# Minibinder variants against a DksA C4-type domain-containing protein

Target, from unclassified Caudoviricetes: MKAKEAAATGKPNSVTKELIASRIVETQYKVTEVFGKRFMHCYIMMDNGFVQVGKPSVCVDDDNFNQEDGELISFENAVEELWKLEAYRMMSDNHSEPYAPTTLINDENSEAQGLTKALVKCCKCGSDNLRSEEDLARMAMVTGCLDCGALQE

Starting binder: SEARREYGIMQASIAFALYDAKKKGLDLSEFRRLREKAIAARNNLAKLRAYRRELKRLLERNGMSYLYDAFFPGQ

A model of the two together, with the target as the first chain:
Amino acid sequence: MKAKEAAATGKPNSVTKELIASRIVETQYKVTEVFGKRFMHCYIMMDNGFVQVGKPSVCVDDDNFNQEDGELISFENAVEELWKLEAYRMMSDNHSEPYAPTTLINDENSEAQGLTKALVKCCKCGSDNLRSEEDLARMAMVTGCLDCGALQE
Amino acid sequence: SEARREYGIMQASIAFALYDAKKKGLDLSEFRRLREKAIAARNNLAKLRAYRRELKRLLERNGMSYLYDAFFPGQ
């Protein structure tokens, strides 16, 4: 979608560190020992009760274990997961219209992909090879024939 | 308790500050020192609140006022 009219909606359209920070309530750290190595785990409590944990921090050589660095790295790993979750949530919240899942049209120069199977036939050539996709310029779903290219109504 | 709740929020805000400061290439030492003060005072609500005010100033000096607003709304 072009940004031409996005400014008028007022909805957030990107995940920011401000958003992430506003959703965090508390952190806890736990060290476990496995095979003689210490692993630092960071658990982040979110404001909806979800608890996020990321990849633990561990040194290649346990003699180099450092609690401050381990906490920073393990927190970093947990926050990286939160970026993914907030992006997915934002996309879900901003998806307000009941329409079929879409394939990105402009990815990889388009071979037309036969993805949504409709029971109807192309109005021009009679093919049953139709694809529905999001037209970002018009902010609407369109259905096209994969055999002849005709847009459907 | 209140002290435990205040300590938890402070620890989370400093953890985020360290994360953001590291990405920006800022000095971490003042945030780490403040974290140590908060750990030592984890059962002392009055000291924790004094350190929260120190945290506010430190965040402001580093362009991170948004963190204070996020973790301590209305305070």

All structures and binding effects here, however plausible, are predictions rather than measurements.

## Binder helix 4 and the edges of the interface

Design 1 makes the binder swaps Leu18Val and Ala70Gln, and the predicted verdict is strongly destabilizing for binding. Leu18, in helix 1, only grazes target Leu72, while Ala70, in helix 4, sits against target Ala21 and Ser22, where glutamine may not fit. The variant has no reliable placement, so the starting binder remains the parent sequence, the best so far.

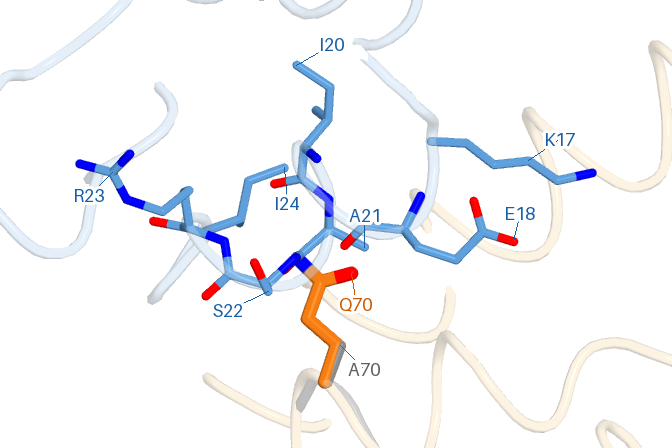
Ala70Gln laid onto the parent pose near target Ala21 and Ser22, with the old side chain gray, the new one orange and target residues blue. The close-ups each come from a single predicted structure, whose polar contacts are dashed; some don't hold up in repeat predictions, and the text doesn't count them.

The Ile9Phe and Ala70Leu changes together are predicted to hurt binding badly. Ile9 of helix 1 brushes Val25 on the target's strand. Both swaps add bulk and no dependable complex forms, so crowding is plausible at either site.

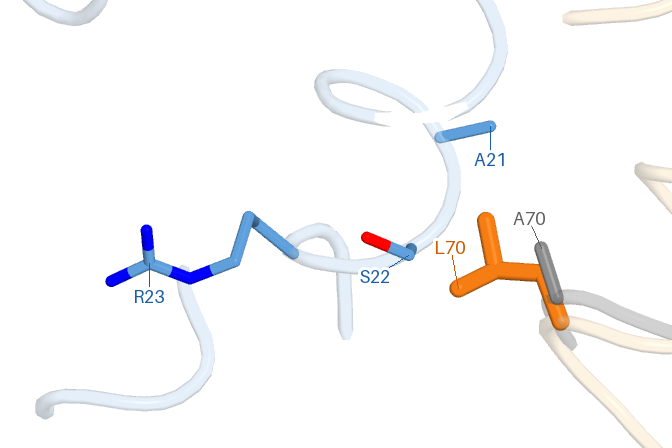
Ala70Leu laid onto the parent pose beside target Ala21, Ser22 and Arg23.

For Gly8Leu with Glu36Asp, predicted binding is far lower. Gly8 lies at the fringe of target Val25 and Glu26, and Glu36 in helix 2 faces the like charge of target Glu68, a mismatch aspartate would keep. These marginal contacts do not explain why the pose becomes uncertain.

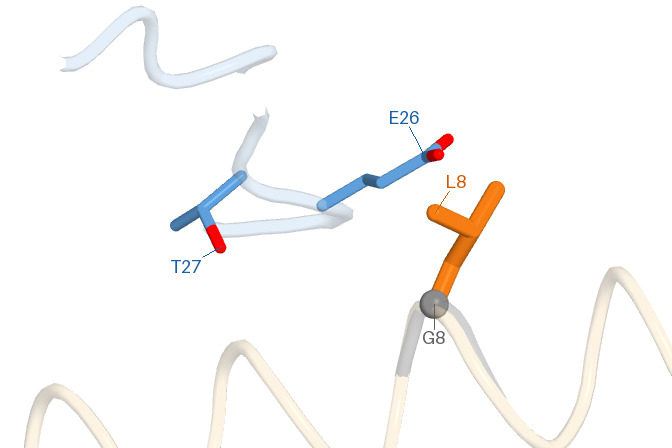
Gly8Leu laid onto the parent pose near target Glu26 and Thr27.

When Asp20Gln, Glu36Tyr and Ala70Leu enter the parent sequence, modelled binding is greatly weakened. Tyrosine removes the negative charge near target Glu68, but glutamine cannot keep Asp20's salt bridge to target Lys17, and position 70 is again enlarged. No clear binding mode emerges.

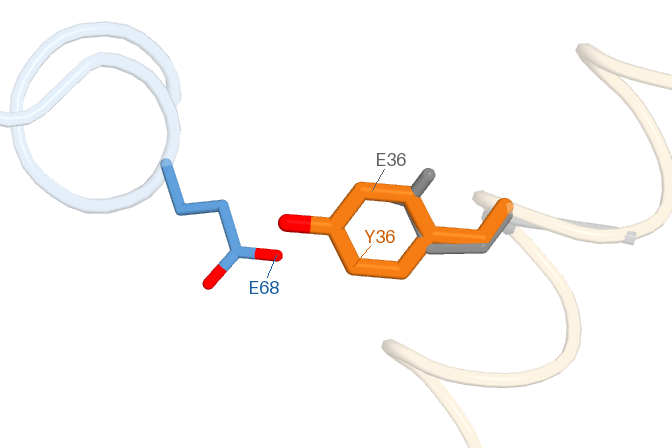
Glu36Tyr laid onto the parent pose near target Glu68.

## The aromatic residues of helices 1 and 4

The Gln11Phe, Phe16Gln and Tyr19His variant looks, in prediction, like a far worse binder than the parent sequence. Gln11 only skims target Thr27 and Tyr29, but Phe16 nestles among target Lys17, Ile20, Ala21, Ile24 and Phe75. Tyr19 lies along target Phe75, Glu76 and Val79 and hydrogen-bonds to Trp83. Smaller, more polar residues probably cover this greasy surface poorly, and the placement becomes unreliable.

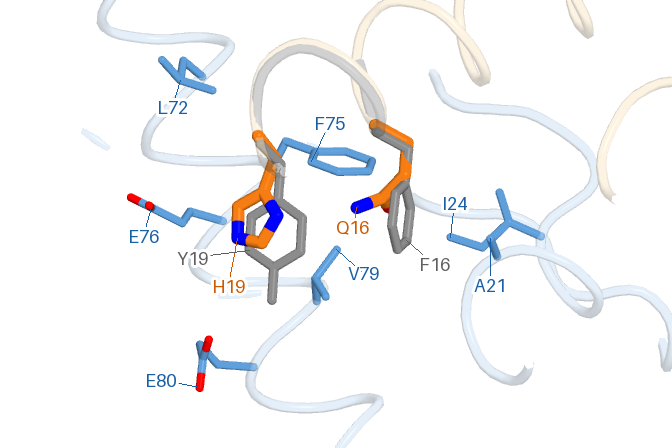
Phe16Gln and Tyr19His laid onto the parent pose near target Ile24, Phe75 and Val79.

The Leu28Phe, Tyr66Arg and Phe71His variant is expected to bind the target much worse, with no settled pose. Leu28 of helix 2 has only a glancing contact with target Leu72. In helix 4, Tyr66 rests on target Lys17 and Glu18, and Phe71 on target Ala21 and Ile24. Polar replacements may give up useful nonpolar packing there.

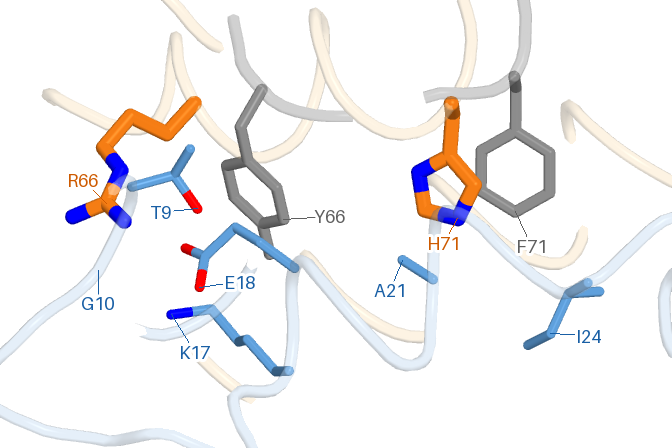
Tyr66Arg and Phe71His with target Lys17, Glu18, Ala21 and Ile24.

Design 7 carries Ile9Tyr and Phe16Thr, and the computed verdict is heavily destabilizing for binding. Ile9 has little contact to lose, whereas threonine is probably too short to span target Ile20, Ile24 and Phe75 as Phe16 does. The binder finds no convincing position.

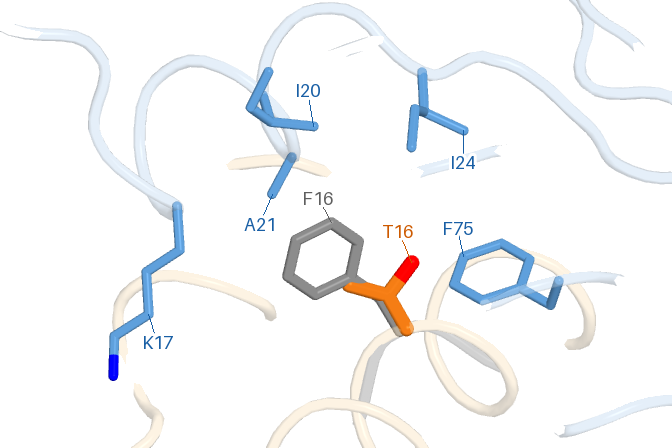
Phe16Thr laid onto the parent pose among target Ile20, Ile24 and Phe75.

The Ile9Asn, Leu18Val and Tyr19Val changes are predicted to hurt binding severely. The first two alter light contacts with target Val25 and Leu72. Valine at 19 has neither tyrosine's reach nor its hydroxyl for target Trp83, which may explain the uncertain pose.

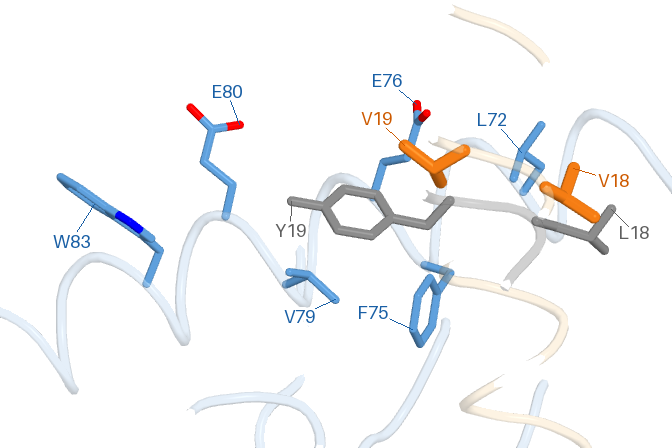
Tyr19Val and Leu18Val with target Leu72, Phe75, Val79 and Trp83.

For Tyr19Arg with Ala70Tyr, expected binding is much lower, and no trustworthy complex forms. Arginine puts a charge where a ring covered target Phe75 and Val79, while tyrosine may crowd target Ala21 and Ser22. The parent sequence is still the starting binder.

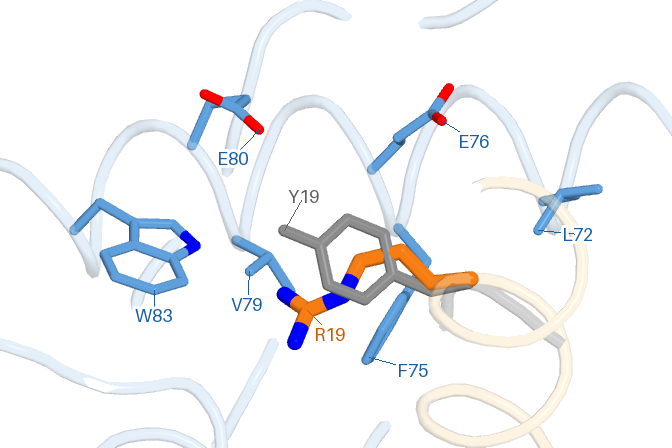
Tyr19Arg laid onto the parent pose near target Phe75, Glu76 and Val79.

## The target strand and the charged rim

When Gly8Pro and Ile9Leu are introduced into the parent sequence, predicted binding is improved. Pro8 now rests on target Glu26 and Leu9 on target Val25, where the old residues scarcely reached. Closer packing on the strand probably helps, though the share of each swap is unknown. This design becomes the parent sequence.

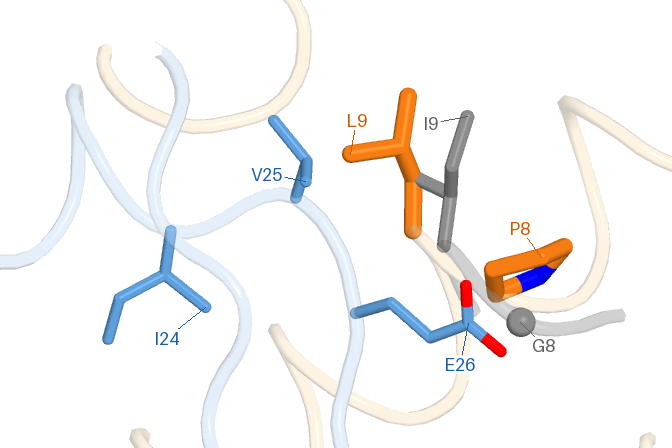
Gly8Pro and Ile9Leu beside target Ile24, Val25 and Glu26.

The Lys24Arg and Arg35His variant looks like neither a better nor a worse binder in prediction. Binder position 24 stays positive near target Lys17, and His35 gives up Arg35's salt bridge to target Glu71, which suggests that bridge is dispensable. Binder Tyr66 gains contact with target Ala21 as Phe71 loses it, and Leu9 leaves target Val25. Neither swap is kept.

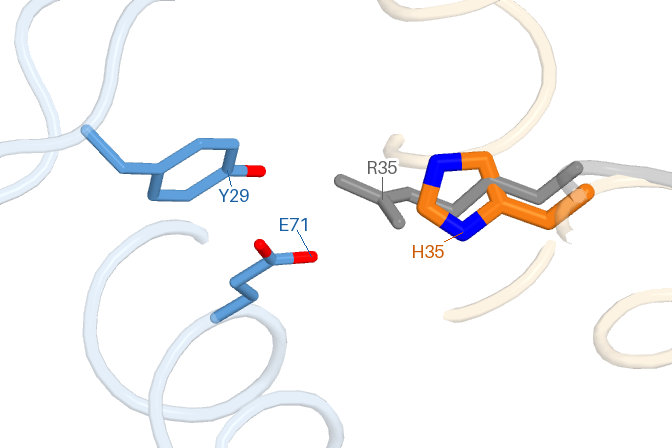
Arg35His with target Tyr29 and Glu71.

## The hydrophobic patch around target Ile24 and Phe75

The Phe16Tyr and Tyr19His variant is predicted to bind far worse, without a credible pose. Tyr16 would push a hydroxyl into largely nonpolar surroundings. Histidine may be too short for the hydrogen bonds that Tyr19 makes to target Glu80 and Trp83 in the current parent sequence.

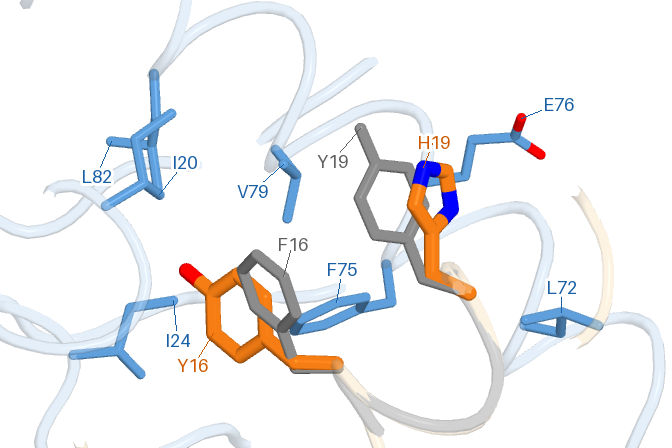
Tyr19His and Phe16Tyr laid onto the parent pose near target Ile20, Ile24, Phe75 and Val79.

Design 13 combines Phe16Ser, Ile39Arg and Tyr66Asp, which the prediction finds sharply destabilizing for binding. Ile39 in helix 2 has no lasting target contact. Serine would leave the Phe16 site mostly empty, and aspartate replaces a ring with a negative charge near target Glu18. The placement is again unresolved.

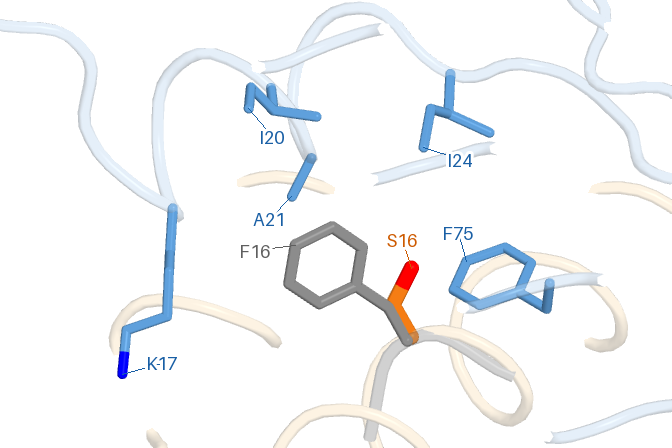
Phe16Ser laid onto the parent pose among target Ile20, Ala21, Ile24 and Phe75.

The Tyr66Glu and Phe71Val changes greatly hurt modelled binding. The binder adopts a different pose in which neither new residue keeps hold of the target. Together, the two rings probably secure helix 4 against target Lys17, Glu18, Ala21 and Ile24.

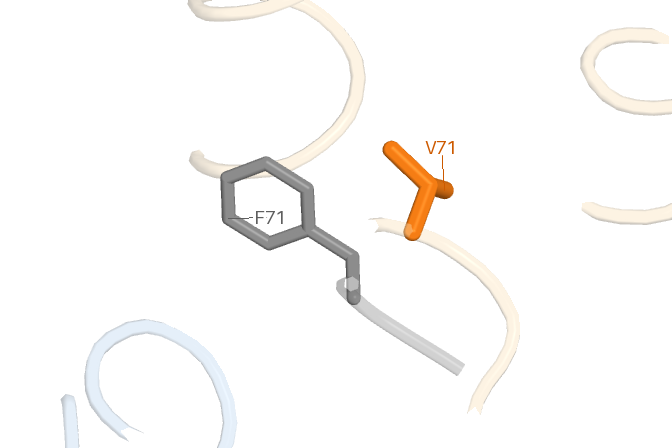
Phe71Val with the old binder laid onto the new pose, and no target residue close enough to draw.

For Ala12Met with Tyr19Ile, computed binding is far lower. The pose shifts, with Met12 meeting target Ile24 and Phe75 instead of Glu26, and Ile19 touching target Leu72 and Glu76 without tyrosine's hydrogen bonds. Binder Phe16 loses target Ala21 and Ile24, perhaps displaced by methionine. New contacts from binder Leu18 to target Leu72 and binder Lys22 to target Asp69 apparently do not compensate.

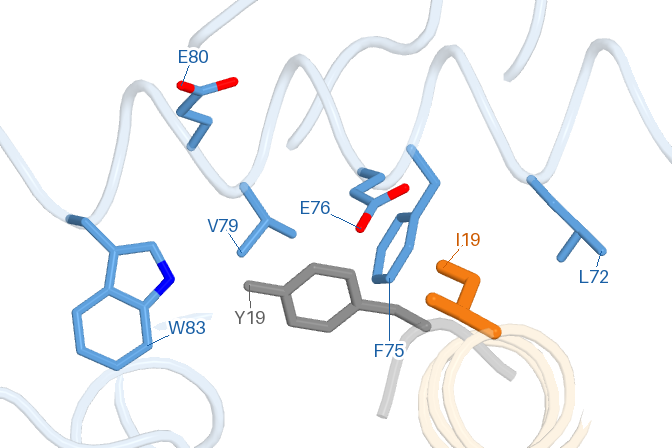
Tyr19Ile with target Leu72, Phe75, Glu76 and Trp83.

When Tyr19Arg and Lys22Asp go into the parent sequence, predicted binding is drastically weakened and the pose is left in doubt. Lys22 of helix 1 leans on target Leu72 and forms a salt bridge with target Glu76, which aspartate would likely repel. The Tyr19 ring is lost too. The parent sequence remains the Gly8Pro, Ile9Leu design.

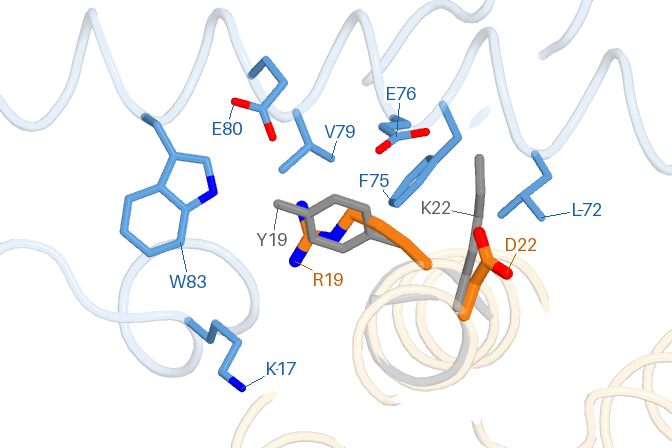
Tyr19Arg and Lys22Asp laid onto the parent pose near target Leu72, Phe75 and Glu76.

## Helix 2 and the charged rim

The Lys24Arg, Glu30Ala and Arg35His variant looks like a better binder in prediction, and becomes the parent sequence. As before, Arg24 stays near target Lys17 and His35 only brushes target Glu71. The same packing changes recur, and binder Ala70 also leaves target Ser22. Only Glu30Ala separates this design from the earlier neutral pair, so it appears to supply the gain. Contacts do not explain why, since neither residue at this helix 2 position steadily touches the target.

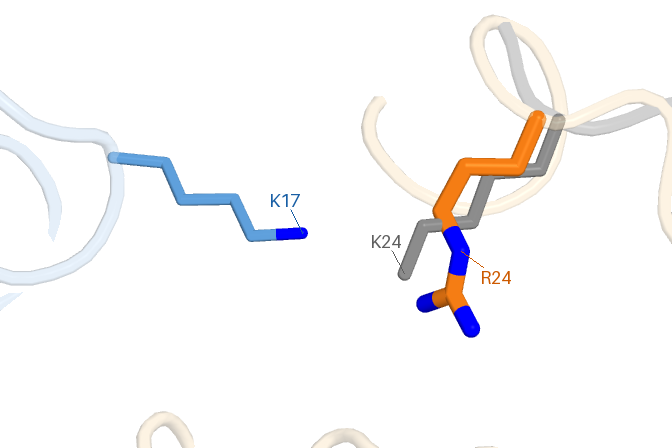
Lys24Arg beside target Lys17.

The Pro8Gly and Glu36Arg variant is predicted to bind the target better, and both swaps are kept. Arg36 turns the like-charge pairing with target Glu68 into a salt bridge, while binder Arg32 loses its own bridge to that residue. Gly8 gives up target Glu26, but binder Ala12 now rests there, and binder Gln11 hydrogen-bonds to target Thr27, including its backbone. Either the charge match or the adjusted strand contact could account for the gain.

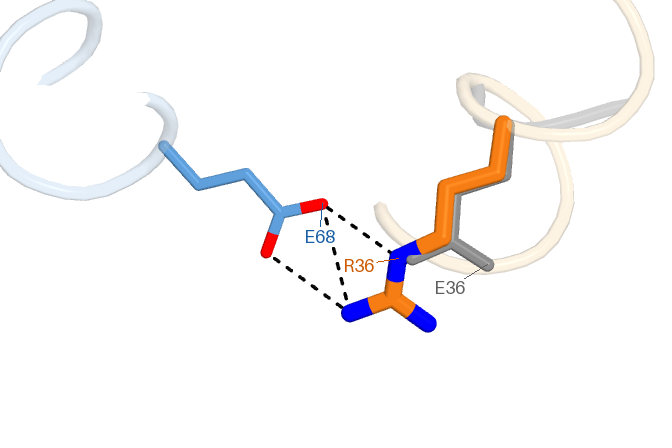
Glu36Arg beside target Glu68.

## The whole interface

This last design is the best overall, with a confidently modelled interface and far better predicted binding than the start. It retains Ile9Leu, Lys24Arg, Glu30Ala, Arg35His and Glu36Arg, with glycine restored at position 8.

Final binder: SEARREYGLMQASIAFALYDAKKRGLDLSAFRRLHRKAIAARNNLAKLRAYRRELKRLLERNGMSYLYDAFFPGQ

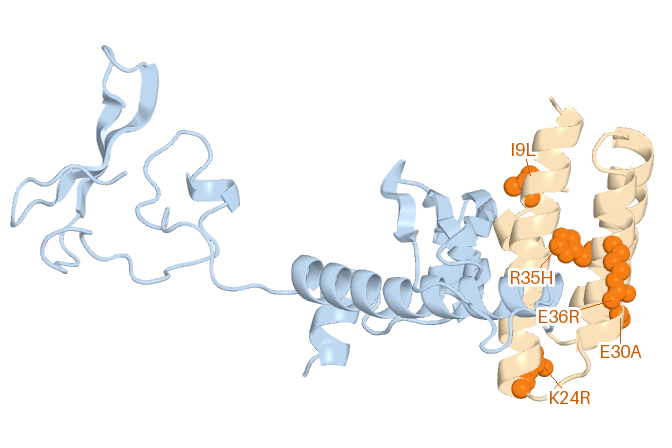
The final complex, with the target pale blue, the binder pale orange and side chains that differ from the start as orange spheres.

## What the target wants

The predictions favor an aromatic center, with binder Phe16 against target Ile20, Ala21, Ile24 and Phe75, and binder Tyr19 across target Phe75 and Val79, hydrogen-bonded to Trp83. Binder Tyr66 and Phe71 extend the packing along target Lys17, Glu18, Ala21 and Ile24.

Around this center they favor complementary charges: binder Asp20 for target Lys17, and binder Lys22, Arg32 and Arg36 for target Glu76, Asp69 and Glu68, respectively. At the target's strand, the best design uses a small Ala12 and a hydrogen-bonding Gln11.

They argue against replacing any of those aromatic residues, enlarging Ala12 or Ala70, or placing acidic side chains opposite the target's acidic helix. Because every design combines swaps, these preferences are inferred from patterns and are less certain for any single position.